# Shaping a nanobody against a Rhizobium death-on-curing protein

The target is a death-on-curing family protein from Rhizobium: MSKDPRWVTAEQVIALNEVIVQSTGEKHFVRDEASLDGALNRPLSYYQYEGVSEVHFLAAYLILAIGKAHAFEQGNKRTAWAAGRLFIHNNGYFLEISEGSQSFVATMVEHLMIDENTVDVLIAWLGDHIHAA

The starting binder is a 120-residue nanobody: QVKLQQSGGGLVQPGGSLRLSCAASESLSSISSAGWYRQAPGNQRELVATITKNGFVLYADSVKGRFTISRDNAKNTVYLQMNNLEPGDTAVYYCNLRRRIGRRSLINYWGQGTQVTVSS

This is the structural model for those sequences.
Amino acid sequence: MSKDPRWVTAEQVIALNEVIVQSTGEKHFVRDEASLDGALNRPLSYYQYEGVSEVHFLAAYLILAIGKAHAFEQGNKRTAWAAGRLFIHNNGYFLEISEGSQSFVATMVEHLMIDENTVDVLIAWLGDHIHAA
Amino acid sequence: QVKLQQSGGGLVQPGGSLRLSCAASESLSSISSAGWYRQAPGNQRELVATITKNGFVLYADSVKGRFTISRDNAKNTVYLQMNNLEPGDTAVYYCNLRRRIGRRSLINYWGQGTQVTVSS
């Protein structure tokens, strides 16, 4: 059996948001820390109670949960994506992204917030692009 | 078991158009997403376009504005309209359907592939 996942923490996600929004002159502000905590618990619950153990599934669910939580004033989607990448990295993988894919990834994450079926596209895409370190 | 039958490929000159079809043996209403992938010799298979159960579409940057994915639920068929084709679009194109089983399984079904060649 695989080892238990190494989860990202609220402090790490808040730090990611700060770096992200400072680079664009946007406001770093945590609107709703409880919503963030709930979002971080969502993939943990799927792991613990629903048998979701694949890193790319858990990362996709984490991205969806953080983005939907809207815990920050600015940068929620970008922060969600960064948190998912950190989760993948924490768990012994790296994510290969070609330079030509940045617009596609941004669009996919944006659409994930509107249509939850997009999470299946994200799961499949992540599975094709992560590699064991 | 979902079976997919592809049609519509071939040889076309640059600037030309083709329409690919992918007929499914089961209702598309039970499928979480459908899409098209392509693979050129020596390259990995890449996503070209996808359409979700609710009609939401995503396109690879290289085909955006030139290709259109659509579905016809009455015919259980997914289409890829490819306009203004370029030599770089030459590849074997595969249709794909995905079915979600709970939270931990995502089942992929693949068509047999069809060759598209864009050459003068």

Residues are numbered sequentially along each chain, without an antibody numbering scheme. All structures and binding changes here come from computer predictions, and none is measured.

The site is mostly helical. The nanobody's CDR2 lies against target T107, M108, H111 and V121 and reaches D115 in a loop. CDR1 meets target D120, as does CDR3, which stretches from target A124 across to Y46, E50 and Y61. Each variant is made from, and compared with, the best design so far, called the baseline.

## CDR3 and the target's acidic residues

We begin with R100Q+S105R. Binder R100 forms a salt bridge with target D120 and a hydrogen bond to target Y61, while binder S105 only grazes target F57. The pair is predicted to be tolerated. Q100 keeps the hydrogen bond but gives up the salt bridge, and R105 remains peripheral. Binder S33 takes over from S32 in hydrogen bonding to D120, which may cushion the loss.

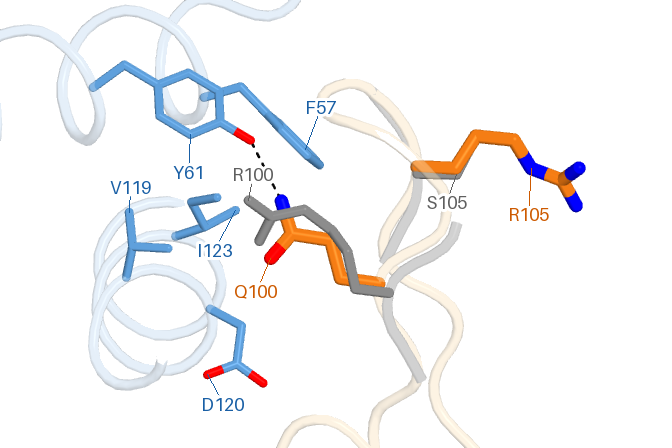
R100Q+S105R near target F57, Y61 and D120, with old side chains in gray, new ones in orange and target residues in blue. The close-ups each come from a single predicted structure, whose polar contacts are dashed; the text counts only contacts that most of the models share.

S105R alone replaces just the serine at the edge of target F57. Predicted binding is essentially unchanged. The arginine makes no more of F57 than serine does, so its length and charge seem to go unused.

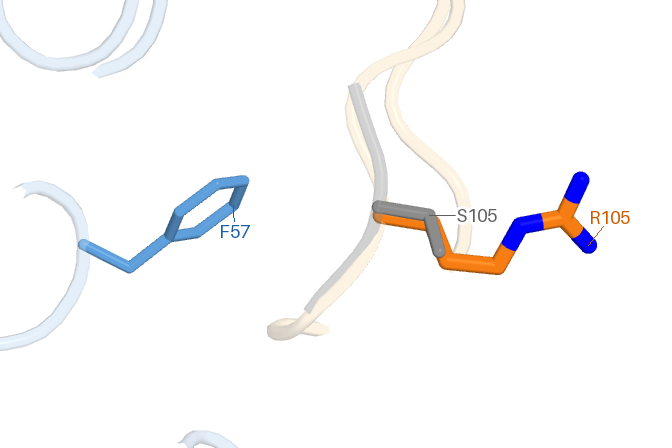
S105R beside target F57.

N108R changes a CDR3 asparagine that has no consistent contact with the target. This mutation is predicted to boost binding. R108 rests against target A124 and forms a salt bridge with target D128, and binder L106 now also touches A124. The longer, positive side chain probably helps by reaching a carboxylate that asparagine leaves unpaired. N108R joins the baseline.

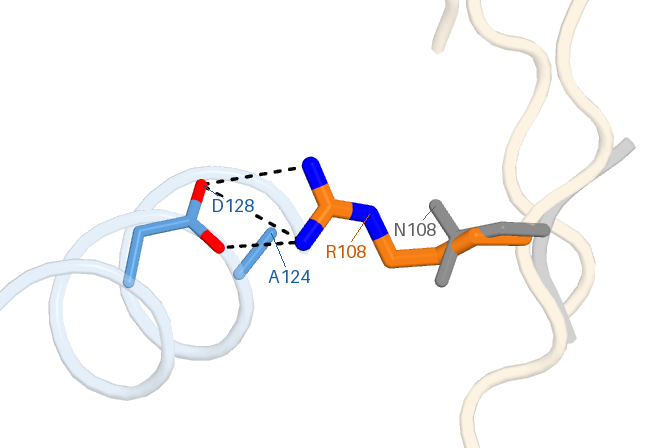
N108R with target A124 and D128.

## CDR2 and the far edge of CDR3

T52Y+Y59F alters CDR2, where T52 hydrogen bonds to target D115 and Y59 brushes target F104. The modelled interface deteriorates sharply. The nanobody shifts, with Y52 lying against target F104, V121, A124 and W125, and F59 finding no lasting partner. Binder S32, L47 and T50 lose their holds on D120, F104 and V121, respectively. Tyrosine may be too bulky for the place beside D115, although this variant cannot separate the two mutations.

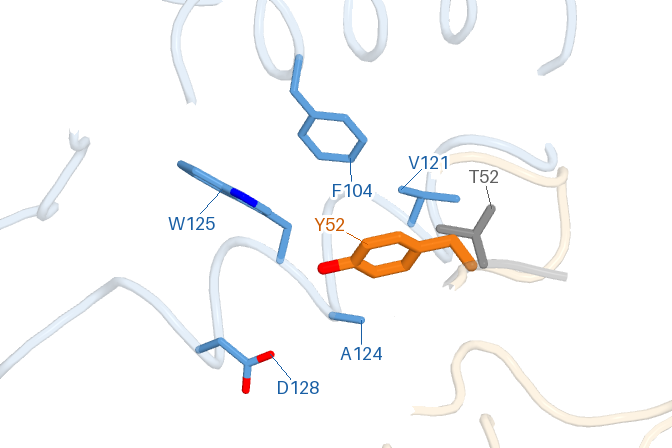
T52Y with target F104, V121, A124 and W125, the old binder laid onto the new pose.

In CDR3, R103L replaces an arginine that lies across target Y46, E50 and Y61. Its side chain hydrogen bonds to Y46 and pairs with E50, and a backbone hydrogen bond links it to Y61. The swap is computed to be neutral. Leucine covers the same residues and keeps the backbone bond, which suggests that these matter more than the charge. Exposed salt bridges often add little, since water competes for both partners.

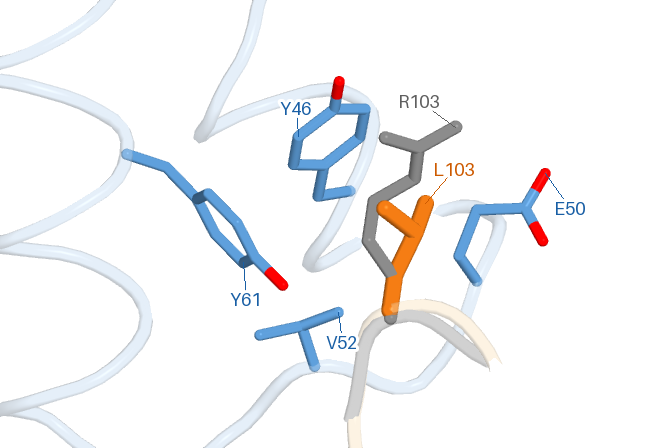
R103L among target Y46, E50 and Y61.

F56N+L58I returns to CDR2. In the baseline, binder F56 leans on target I114 and D115, and binder L58 sits against target F104, T107, M108 and H111. The result is a better predicted binder. N56 hydrogen bonds to D115, alongside binder T52 and N54, while I58 keeps leucine's partners. An amide plausibly suits a carboxylate better than a phenyl ring does, but isoleucine's branched shape could also contribute. Both mutations are carried forward with N108R.

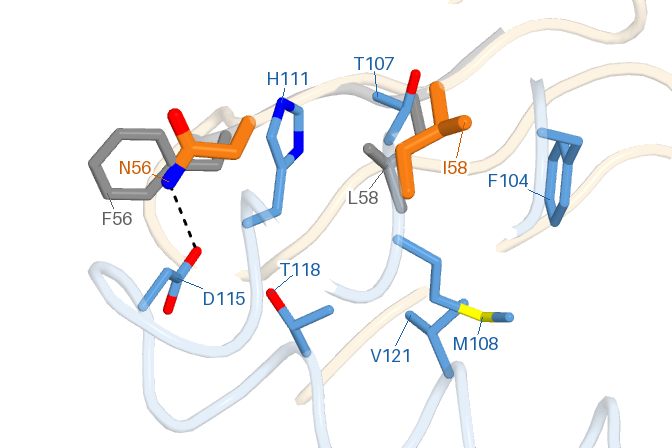
F56N+L58I with target F104, T107, M108, H111 and D115.

## The two ends of the CDR3 contact

R108K keeps the positive charge at the binder position that pairs with target D128. It is predicted to diminish binding. Lysine only skims A124 and D128, and the salt bridge is gone. Charge alone appears insufficient here: arginine's extra reach and broad guanidinium group probably make the pairing possible.

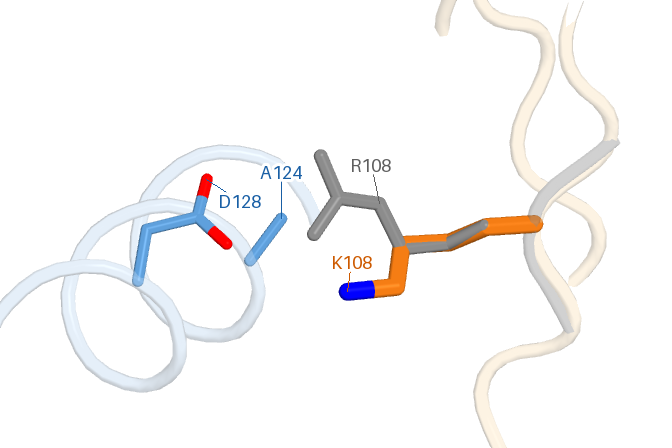
R108K near target A124 and D128.

R103Y puts an aromatic ring in place of the arginine that spans target Y46, E50 and Y61. The model finds it about equivalent to the baseline. Like leucine, tyrosine preserves the packing and the backbone bond to Y61 while dropping the side chain's polar links. This patch seems to accept quite different shapes.

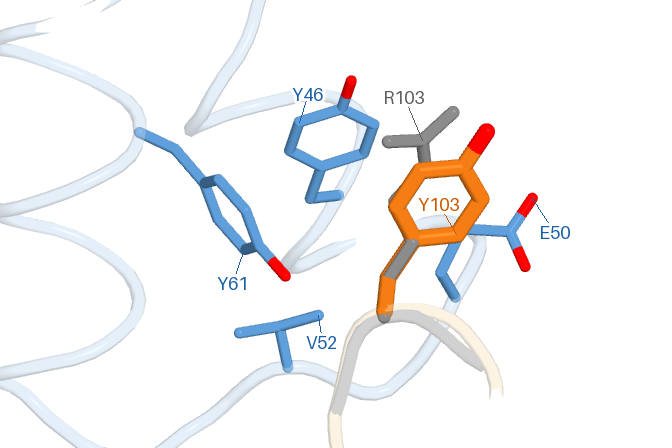
R103Y among target Y46, E50 and Y61.

## CDR1 beside target D120

S33Y+Y59K changes two binder residues on the fringe: S33 is in slight contact with target D120 and V121, and Y59 with target F104. The combination is computed to be unfavorable. Y33 presses against D120 and V121, while K59 stays marginal. Binder R100 loses its packing against D120, and binder L106 its contact with A124. The ring may crowd CDR3, though K59 could share responsibility.

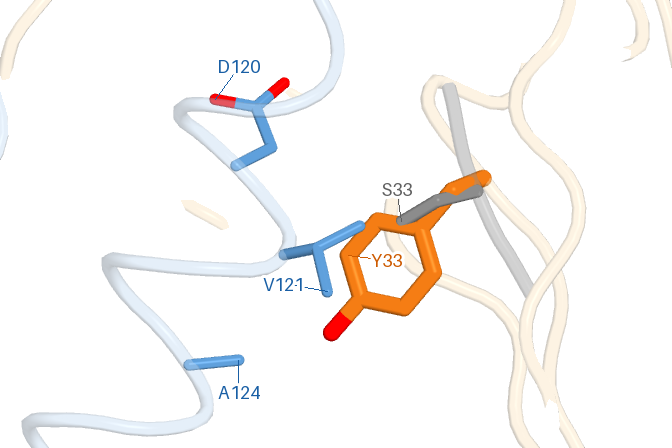
S33Y with target D120, V121 and A124.

Next door, S32W replaces a serine that nestles against target D120 and hydrogen bonds to it. This makes a poorer predicted binder. Tryptophan finds no stable contact, and CDR2 loosens too, with binder T52 and N54 packing less against D115 and I58 leaving T107. A small hydroxyl-bearing residue likely fits beside the aspartate where a large ring cannot.

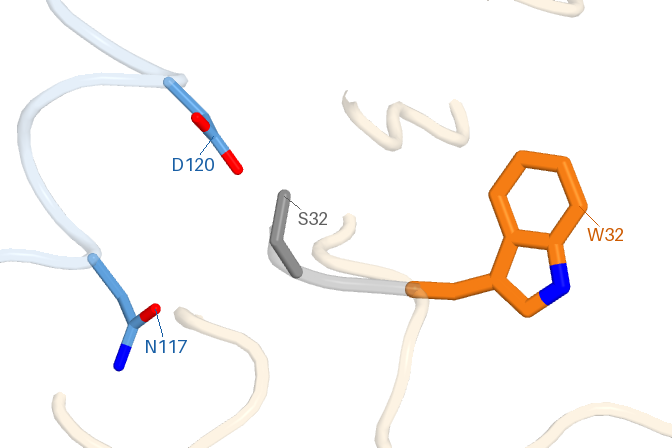
S32W near target N117 and D120.

## Around target V121 and the G51–V52 loop

T50E+R104P combines a CDR2 mutation with one in CDR3. Binder T50 rests on target V121, and binder R104 on target G51 and V52. The pair is predicted to be severely damaging. The model cannot place the nanobody with confidence, so there are no new contacts to interpret. Glutamate might be forcing a charge against a hydrophobic valine, or proline might be distorting CDR3.

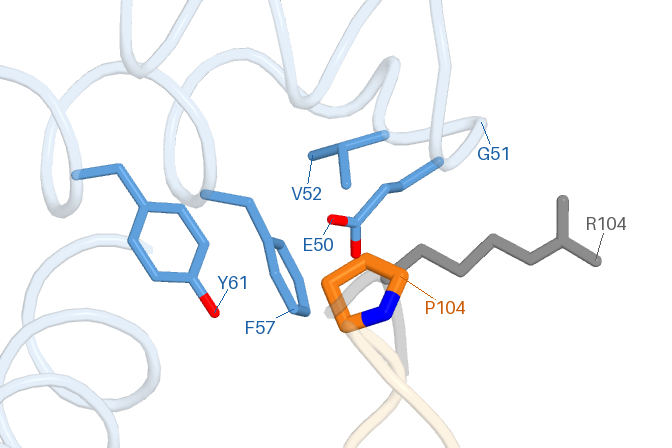
R104P with target E50, G51, V52, F57 and Y61.

S33A+V57I makes two modest substitutions. Binder S33 lies at the margin of target D120 and V121, and binder V57 at the margin of target H111. The modelled interface deteriorates. A33 still brushes V121 but no longer D120, and I57 remains just in touch with H111. Such small contact changes do not explain the outcome.

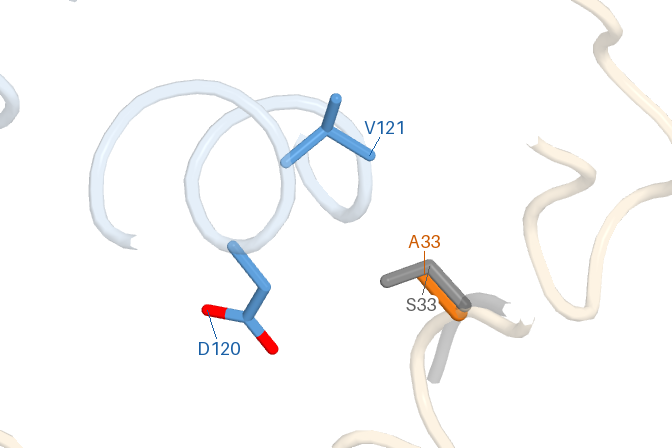
S33A near target D120 and V121.

R103L now appears on the baseline that includes F56N+L58I, again replacing the arginine over target Y46, E50 and Y61. It is predicted to be tolerated. Leucine packs against Y46 and E50, and although it no longer does so against Y61, the backbone hydrogen bond survives. That bond is common to every residue tried here and may be the real anchor.

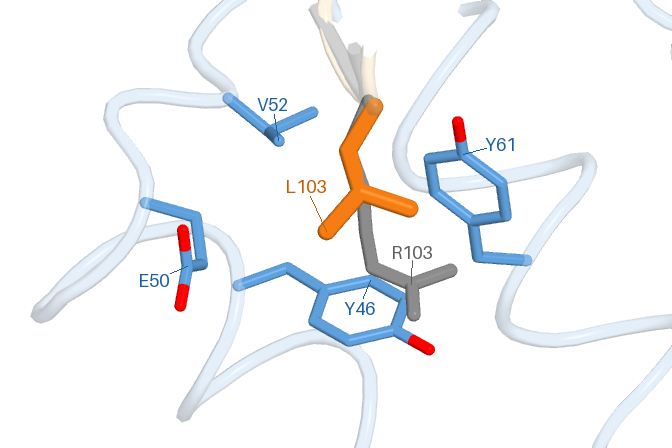
R103L with target Y46, E50, V52 and Y61.

R104S shortens the binder side chain that lies along target G51 and V52. Computed binding hardly moves. Serine retains the V52 contact, and binder R103 now touches V52 as well. Arginine thus seems dispensable at 104, so the trouble with T50E+R104P more likely comes from the glutamate or from proline's backbone constraints.

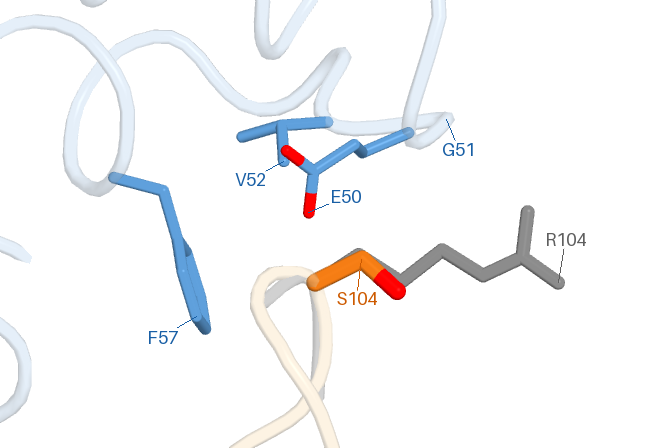
R104S beside target G51 and V52.

## The aspartates and target F57

S33N+R100K changes both the binder serine bordering target D120 and V121 and the arginine that bonds to target D120 and Y61. It is computed to be strongly unfavorable. Yet K100 preserves arginine's contacts, N33 settles against V121, and the only loss is binder R103's packing on target E50. The contacts do not account for so large a drop. Since R100Q+S105R is tolerated and every variant that alters S33 fares worse, position 33 is a suspect, but it is never changed alone.

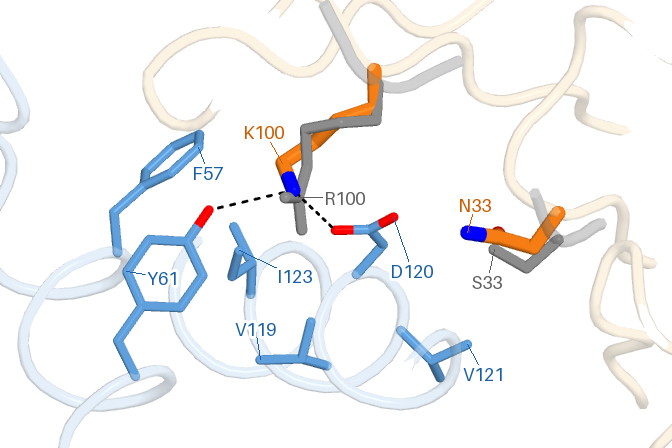
S33N+R100K with target Y61, D120 and V121.

N54T+R108Y involves binder N54, which hydrogen bonds to and packs against target D115, and R108, the partner of target D128. Predicted binding diminishes greatly. T54 keeps the hydrogen bond, but neither it nor binder T52 packs against D115 any longer. Y108 touches target A124 and cannot form the salt bridge. Losing that bridge fits the R108K result, and a looser grip on D115 may add to the cost.

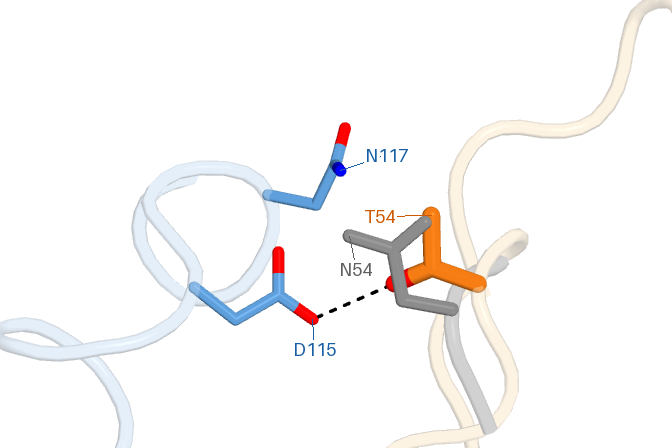
N54T with target D115 and N117.

S105I offers a hydrophobic side chain where the binder's serine skims target F57. The modelled interface is about as good as before. Isoleucine gets no real purchase on the ring, just as arginine gets none, suggesting that this position lies too far out to matter much.

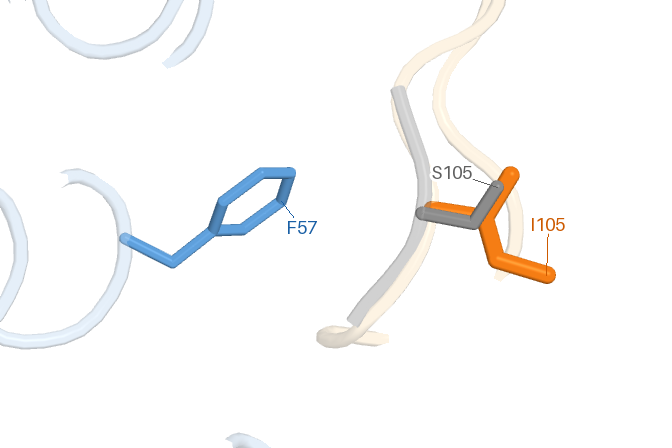
S105I beside target F57.

## What this target wants from a binder

The best design carries F56N+L58I+N108R. It is a far better predicted binder than the start, and its interface is modelled with confidence.

Its sequence is: QVKLQQSGGGLVQPGGSLRLSCAASESLSSISSAGWYRQAPGNQRELVATITKNGNVIYADSVKGRFTISRDNAKNTVYLQMNNLEPGDTAVYYCNLRRRIGRRSLIRYWGQGTQVTVSS

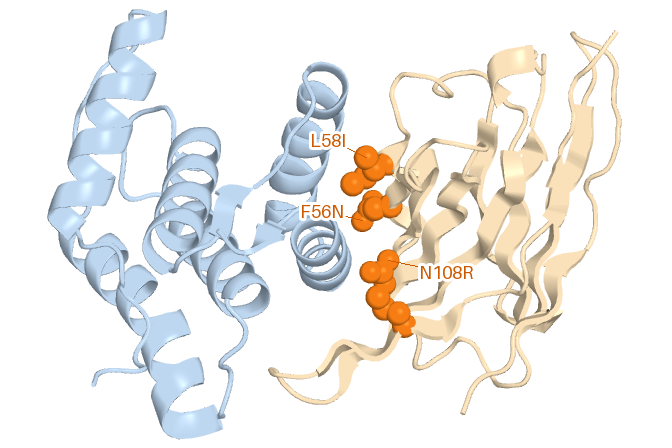
The final complex, with the target in pale blue, the binder in pale orange and side chains that differ from the start as orange spheres.

The predictions favor well-fitted partners for the target's aspartates. Target D128 is best served by arginine at binder position 108, where lysine falls short. Target D115 takes hydrogen bonds from the compact polar residues T52, N54 and N56. Target D120 is met by binder S32 and R100, although that arginine's salt bridge can be lost with little predicted effect.

Around these polar contacts, the favored design keeps nonpolar packing: binder I58 on target F104, T107, M108 and H111, L47 on F104, T50 on V121, and L106 on F57, D120, I123 and A124. Binder positions 103 to 105 are more forgiving. Arginine, leucine and tyrosine all serve at 103, each keeping the backbone bond to target Y61, and nothing tried at 105 gains anything.

The predictions argue against a bulky ring at binder position 32 and against replacing R108. On the weaker evidence of paired mutations, they also favor leaving S33 and N54 alone and avoiding tyrosine at 52, glutamate at 50 and proline at 104.